Student: The target is a cyclophilin-like domain-containing protein from Enterococcus, with this sequence: MRINMFIGDHPYPVLLNDSQAAKDFYRLLPLNVTLNEYNGTEKICHLSERLDVRDSPKGMTAESGQLNYYTPMGNLCLFYKAFPYSQGLVNLGSMEEVIPFEKYSENIFVSFRQMHE

The starting design is a 73-residue minibinder: MSKKEELVKILLEKEDEIDKLKDYDEEREFTAKIFEKYGLLQIPDQNEISELENAGQKLIQEIKEARKKKKKQ

The predicted pose of the binder on its target:
Amino acid sequence: MRINMFIGDHPYPVLLNDSQAAKDFYRLLPLNVTLNEYNGTEKICHLSERLDVRDSPKGMTAESGQLNYYTPMGNLCLFYKAFPYSQGLVNLGSMEEVIPFEKYSENIFVSFRQMHE
Amino acid sequence: MSKKEELVKILLEKEDEIDKLKDYDEEREFTAKIFEKYGLLQIPDQNEISELENAGQKLIQEIKEARKKKKKQ
């Protein structure tokens, strides 16, 4: 499944995996949210619905460009730096392009949309 | 009292526990437990939850930095 994350008019493609959590996230789209800076490693937003993570590993090592979900908080997490193994992190997919979020400490407004022809 | 003021008060009361958190994973798990215990995940405004989470992490880092400086002196 491929989706776009729009920052303004610019689409950034995201390739979602086949996990149930990724399918649940896909069904929430379109999603217009503010991604808040968190810890200098990621941008986050809280999702109004919990994703089903029962078919996902219990944790993972985070890598730059991954779109992840942090189960204890119900957060969508877009990582822009690598981070050690974290229990409760689940991968939803990966950005196809690197966004230099290190240059920005600001919150950003994005629109996640299903990819249409 | 705002939800942010409540969170600040809670975290300042738990400085000793916060100082013992070894890494980001433990800090994030601690934050999740605090949010569950004090009903902060029940706030209707989803953006407010994320803003509180970031504010809490900033304060956790400030507490740990202050404790680190005190130990050096």
């Amino acid at each position: 499944m491929r989706i776009n994350m729009f920052i303004g008019d610019h689409p950034y493609p995201v390739l979602l995996n086949d996990s149930q959590a990724a399918k649940d996230f896909y069904r929430l789209l379109p999603l217009n949210v503010t991604l808040n800076e968190y810890n200098g490693t990621e941008k986050i937003c809280h999702l109004s619905e919990r994703l089903d993570v029962r078919d996902s590993p219990k944790g993972m090592t985070a890598e730059s460009g991954q779109l992840n979900y942090y189960t204890p908080m119900g957060n969508l997490c877009l990582f822009y730096k690598a981070f050690p193994y974290s229990q409760g992190l689940v991968n939803l997919g990966s950005m196809e392009e690197v966004i230099p979020f290190e240059k920005y400490s600001e919150n950003i407004f994005v629109s996640f949309r299903q990819m249409h022809e | 009292m705002s939800k942010k003021e409540e969170l600040v008060k809670i975290l300042l009361e738990k400085e000793d526990e916060i100082d013992k958190l070894k890494d980001y994973d433990e800090e994030r798990e601690f934050t999740a437990k605090i949010f569950e215990k004090y009903g902060l995940l029940q706030i209707p405004d989803q953006n407010e939850i994320s803003e509180l989470e970031n504010a809490g992490q900033k304060l956790i880092q400030e507490i740990k930095e202050a404790r680190k400086k005190k130990k050096k002196q």

How does it sit?

Tutor: All structures and outcomes here are computed, and none of these binders has been made or measured. From the binder's second helix, Tyr24 and Arg28 reach the target's Tyr38 and Glu42, while Ala32, Phe35 and the loop residue Leu41 gather around its Met73. The third helix lies across the target's strands, at Asn36, Tyr38, Ile44 and His46.

Student: What do the binder edits Q46E and E53K do in the first trial?

Tutor: Predicted binding is far weaker, with no reliable placement on the target. In the starting design, binder Gln46 hydrogen-bonds to target His46, and binder Glu53, also in the third helix, bonds to target Asn75 amid Tyr38, Ile44 and Met73. Reversing a charge so enclosed may be costly, though either edit could be responsible.

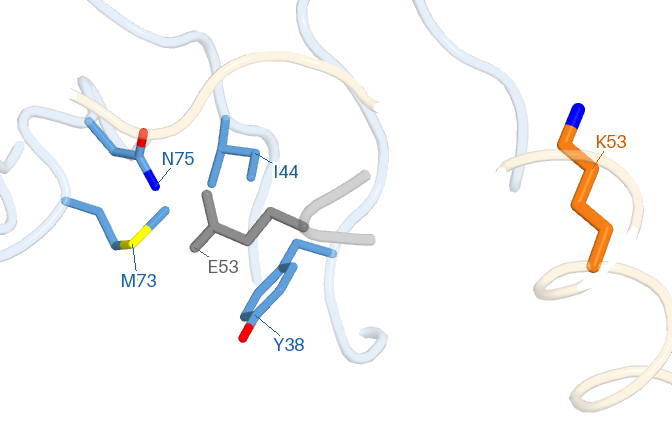
E53K overlaid on the earlier pose near target Tyr38, Met73 and Asn75, with the old side chain gray, the new orange and target residues blue. The close-ups each come from a single predicted structure, whose polar contacts are dashed; the text counts only contacts that most of the models share.

Student: And R28V, F35Y and E51H, again on the starting design?

Tutor: They are predicted to be very harmful, leaving the pose uncertain. Valine cannot replace binder Arg28's salt bridge to target Glu42 or its long reach to Tyr38 and Tyr70. Tyrosine adds a hydroxyl near target Met73, while binder Glu51 only grazes target Asn36 to begin with.

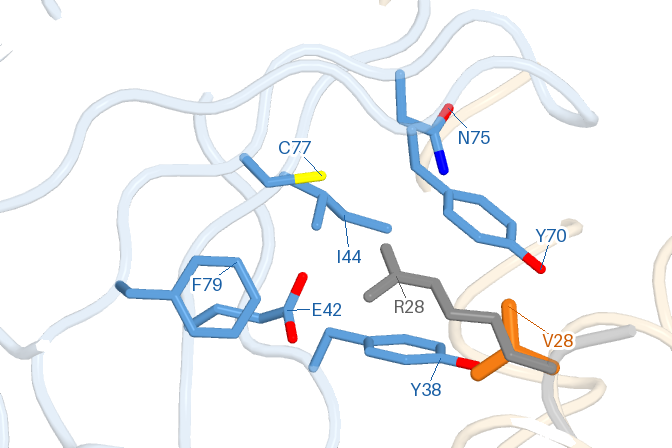
R28V overlaid on the earlier pose near target Tyr38, Glu42 and Tyr70.

Student: What about Y24Q with D25E?

Tutor: The pair badly underperforms in silico, and no clear binding mode emerges. Binder Tyr24 rests against target Tyr38, Asn39 and Phe83, and glutamine lacks its broad ring. Binder Asp25 bonds to the backbone of target Gln87, a fit that a longer acid might overshoot.

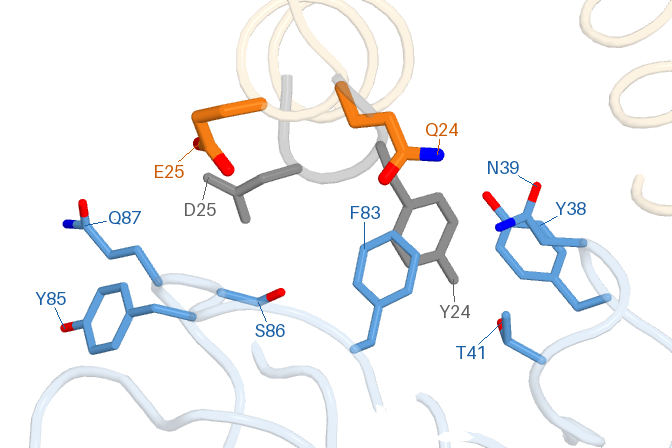
Y24Q and D25E overlaid on the earlier pose near target Tyr38, Phe83 and Gln87.

Student: L41I with Q46E?

Tutor: Predicted binding is much weaker, without a trustworthy pose. Isoleucine branches closer to the backbone, which could alter how the binder's loop meets target Met73. Glutamate loses the amide's ability to donate a hydrogen bond beside target His46.

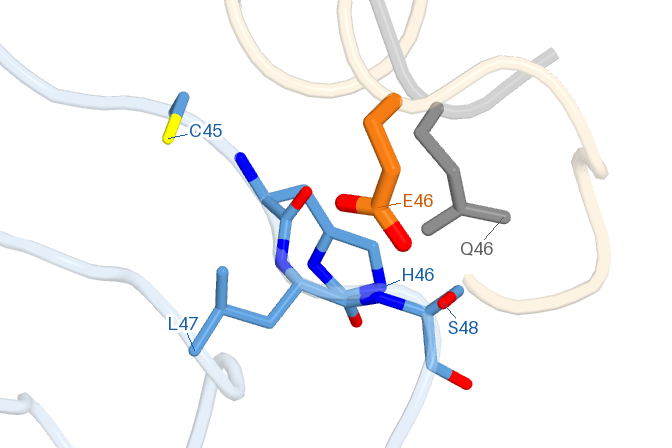
Q46E overlaid on the earlier pose near target His46 and Ser48.

Student: How do Y24F and R28T fare?

Tutor: They underperform by a wide margin in silico, and the placement becomes unclear. Binder Tyr24 hydrogen-bonds to target Glu42 and Arg28 pairs with its charge, so removing both the hydroxyl and the guanidinium plausibly leaves that acid without partners.

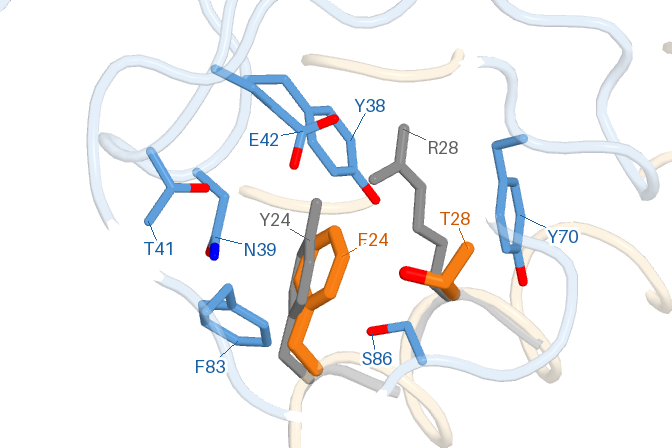
R28T and Y24F overlaid on the earlier pose near target Tyr38, Glu42 and Tyr70.

Student: What about F35Y with N47S?

Tutor: This is predicted to be strongly harmful, with no settled pose. The added hydroxyl may suit the greasy target Met73 poorly, and serine may fall short of target Asn36, which binder Asn47 hydrogen-bonds to.

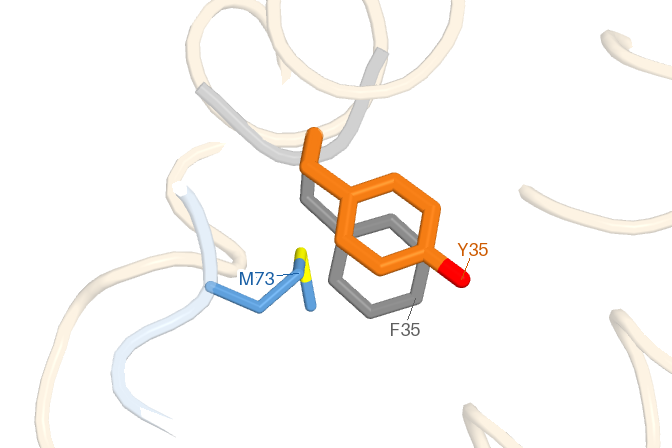
F35Y overlaid on the earlier pose beside target Met73.

Student: And S50T with N54S?

Tutor: Predicted binding is far stronger, making this the best design so far. Binder Thr50 keeps serine's contact with target Asn36 and its bond to the His46 backbone, and now also touches Ile44 and Cys45, probably through its extra methyl. Binder Ser54 still bonds to the target's Glu37 backbone but rests on Asn36 instead of Tyr38.

Nearby, binder Asn47 switches its bond from target Asn36 to the Thr34 backbone, and binder Gln57 gains one to the target's Asn39 backbone. Target His46 picks up binder Leu41 and loses its packing with Gln46. The third helix may be seating more snugly, though neither edit can take the credit alone.

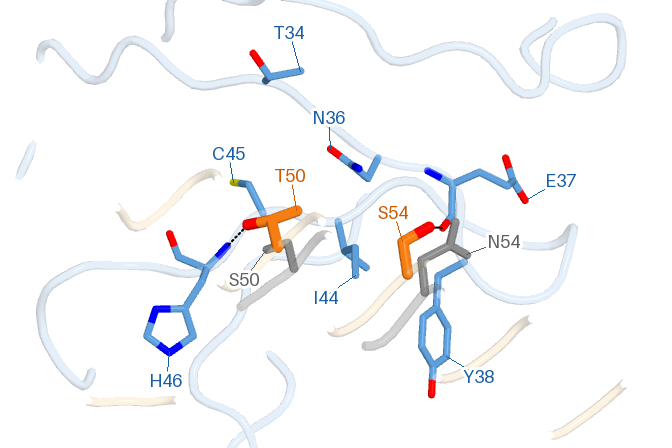
S50T and N54S near target Asn36, Glu37, Ile44, Cys45 and His46.

Student: Carrying those two forward, what do F35S, L41K and S54Q do?

Tutor: They are predicted to be very harmful, and the binder finds no convincing position. Binder Phe35 and Leu41 give target Met73 a nonpolar cover that serine and lysine would largely remove. Glutamine may also be too long for the spot by target Glu37.

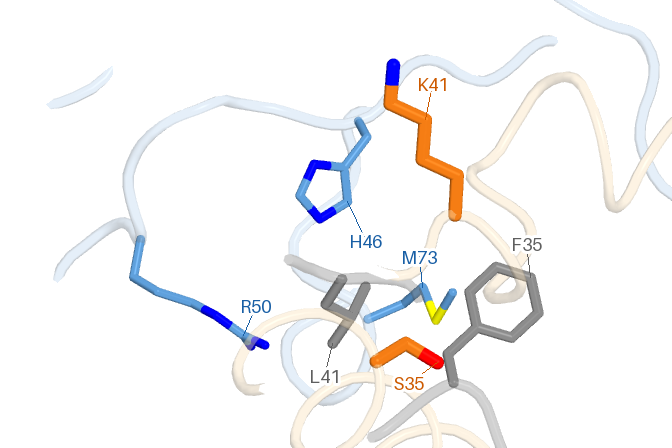
L41K and F35S overlaid on the earlier pose near target His46 and Met73.

Student: F35L, L41E and N47E?

Tutor: The variant falls far behind in silico, with its pose in doubt. Leucine stays nonpolar but offers target Met73 no ring, and binder Glu41 would bring a charge to that patch. Binder Glu47's side chain could not donate a hydrogen bond to the target's Thr34 backbone.

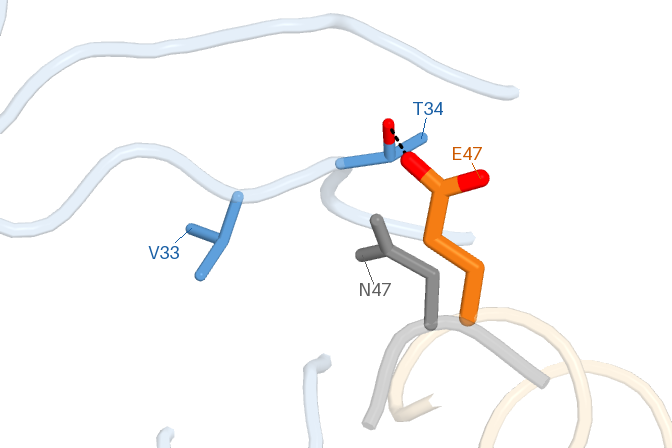
N47E near target Val33 and Thr34.

Student: What happens with Y24S and N47Q?

Tutor: Predicted binding is much weaker, and no dependable pose remains. Serine keeps a hydroxyl but has neither the reach to target Glu42 nor a ring for Phe83. Glutamine lengthens the amide facing target Thr34, a milder change chemically.

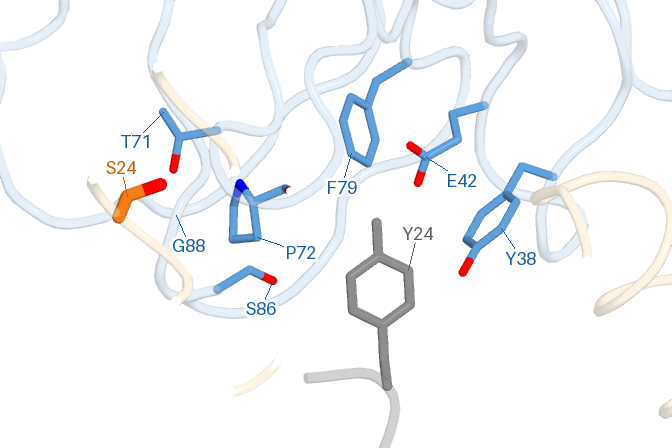
Y24S overlaid on the earlier pose near target Tyr38 and Glu42.

Student: And Q46K, E51R and E53P?

Tutor: That set is predicted to be severely harmful, with no well-defined complex. Proline in the middle of the binder's third helix could kink it, and cannot keep Glu53's bond to target Asn75. The other edits add positive charge near target His46 and Asn36.

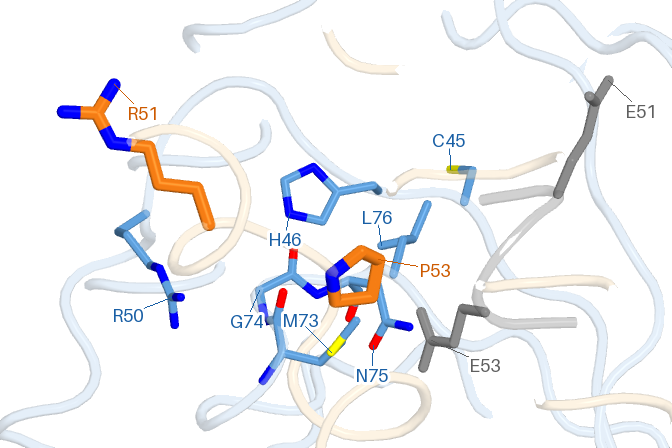
E53P and E51R overlaid on the earlier pose near target His46, Met73 and Asn75.

Student: How about L41R, E51G and E53R?

Tutor: They greatly underperform in silico, leaving the placement unresolved. Binder Leu41 and Glu53 both touch target Met73, so the arginines would crowd it with bulky positive groups. Glycine may also loosen the third helix.

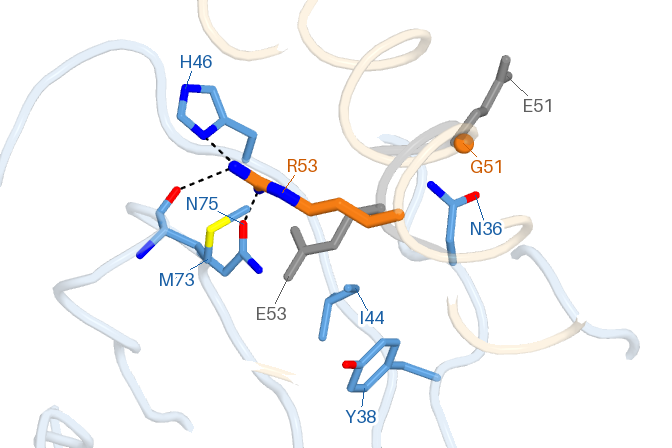
E53R and E51G near target Asn36, Tyr38, Met73 and Asn75.

Student: What do K22E, S54V and Q57A give?

Tutor: Predicted binding is weaker. Binder Val54 still touches target Asn36 but has no hydroxyl for the Glu37 backbone. Binder Ala57 keeps target Tyr38 while giving up glutamine's bonds to Asn39's side chain and backbone. Binder Asn47 also lets go of target Thr34, and Leu41 of target His46. Binder position 22, in a loop, makes no lasting contact either way, so the lost hydrogen bonds seem the likelier cause.

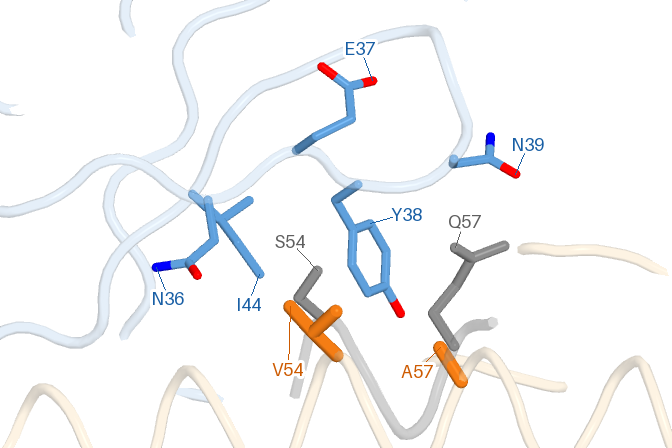
S54V and Q57A near target Asn36, Glu37, Tyr38 and Asn39.

Student: I49Q with S54R?

Tutor: The pair is predicted to be highly harmful, and the pose is unreliable. Binder Ile49 offers target His46 a nonpolar surface that glutamine would make polar. Arginine probably struggles to fit where binder Ser54 meets the target's backbone.

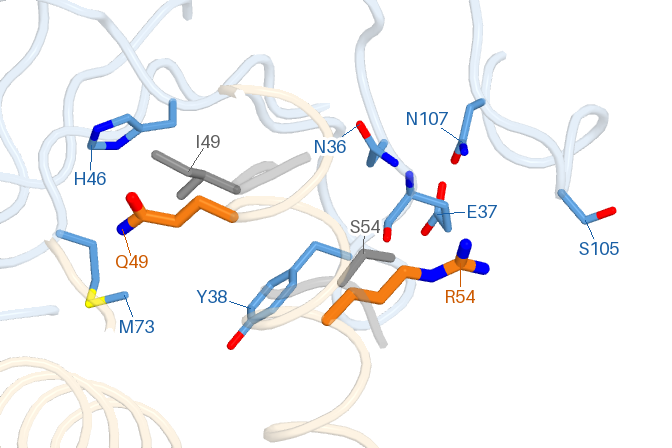
S54R and I49Q near target Asn36, Glu37 and His46.

Student: And E53Q with Q57V?

Tutor: Predicted binding is far weaker. Binder Gln53 keeps target Ile44, Met73 and the bond to Asn75, but loses Tyr38. Binder Val57 touches target Tyr38 and drops Asn39, which bonds to binder Gln61 instead. The binder also loses Tyr24's bond to target Glu42, Arg28's contact with target Tyr38 and Leu41's with target His46. The packing around target Tyr38 seems to loosen, though the contacts don't fully explain so large a drop.

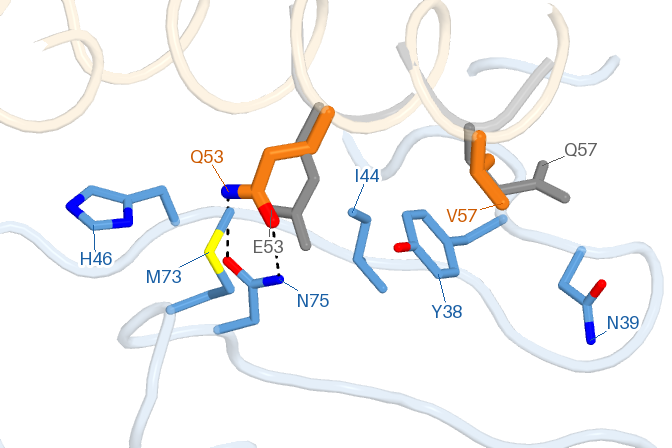
E53Q and Q57V near target Tyr38, Asn39, Met73 and Asn75.

Student: What about F35G and Q57K?

Tutor: They underperform heavily in silico, with no credible pose. Glycine removes the ring from target Met73 and may weaken the second helix. Lysine can donate hydrogen bonds but cannot accept them, so it may not reproduce glutamine's pairing with target Asn39.

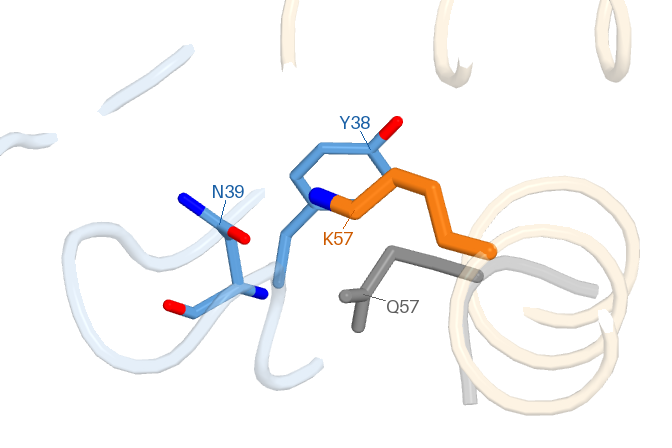
Q57K overlaid on the earlier pose near target Tyr38 and Asn39.

Student: And T31L, Q46P and N47Q?

Tutor: These are predicted to be helpful, giving a new best design so far. Binder Pro46 gives up the hydrogen bond to target His46 but packs against it and Ser48, and proline is often comfortable at the start of a helix. Binder Gln47 merely brushes target Thr34, losing the backbone bond. Binder position 31, in the second helix, goes from grazing target Met73 to grazing Tyr38, and Leu41 leaves target His46. The contacts don't clearly explain the gain, but N47Q's presence suggests that Y24S drove their earlier joint loss.

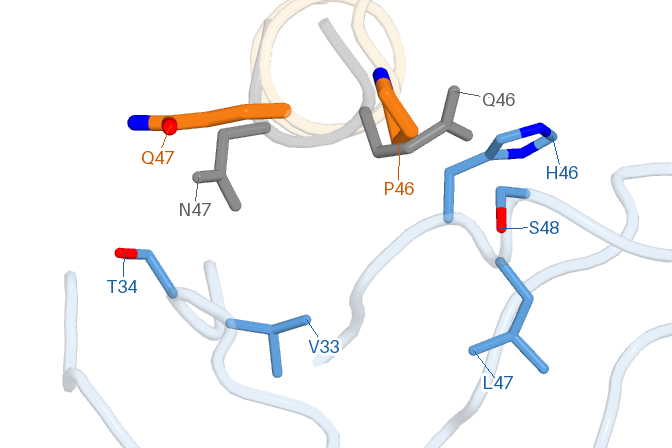
Q46P and N47Q near target Thr34, His46 and Ser48.

Student: Which design is best overall?

Tutor: That one, which carries T31L, Q46P, N47Q, S50T and N54S. It has a confidently modelled interface and far outperforms the start in silico. Its sequence is: MSKKEELVKILLEKEDEIDKLKDYDEEREFLAKIFEKYGLLQIPDPQEITELESAGQKLIQEIKEARKKKKKQ

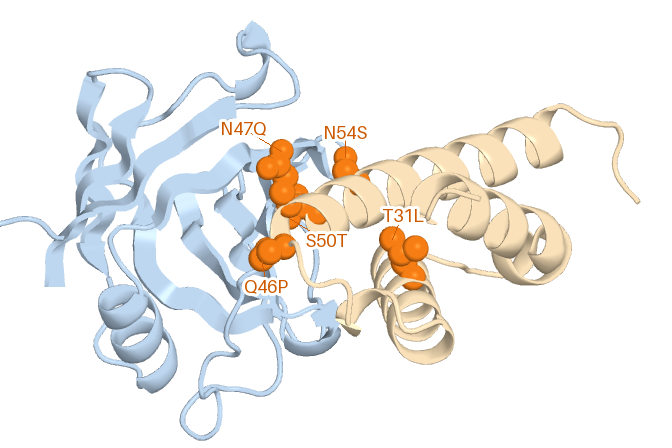
The final complex, with the target pale blue, the binder pale orange and side chains that differ from the start as orange spheres.

Student: So what does this target want from a binder?

Tutor: Every trial combines edits, so the roles are inferred. On the binder's second helix, the predictions favor Tyr24 against target Asn39 and Phe83, Asp25 bonding to target Ser86, and Arg28 pairing with target Glu42. Around target Met73 they favor nonpolar Ala32, Phe35 and Leu41.

On the third helix, they favor Pro46 and Ile49 against target His46, and small hydroxyl side chains, Thr50 and Ser54, bonding to the target's backbone. Binder Glu53 and Gln57 pack on target Tyr38 and bond to Asn75 and Asn39 respectively, while binder Lys58 forms a salt bridge with target Glu106.

The predictions disfavor shortening binder Tyr24 or Arg28, replacing Phe35, Glu53 or Gln57, placing a charge at binder position 41 or 46, and putting a long side chain at 54.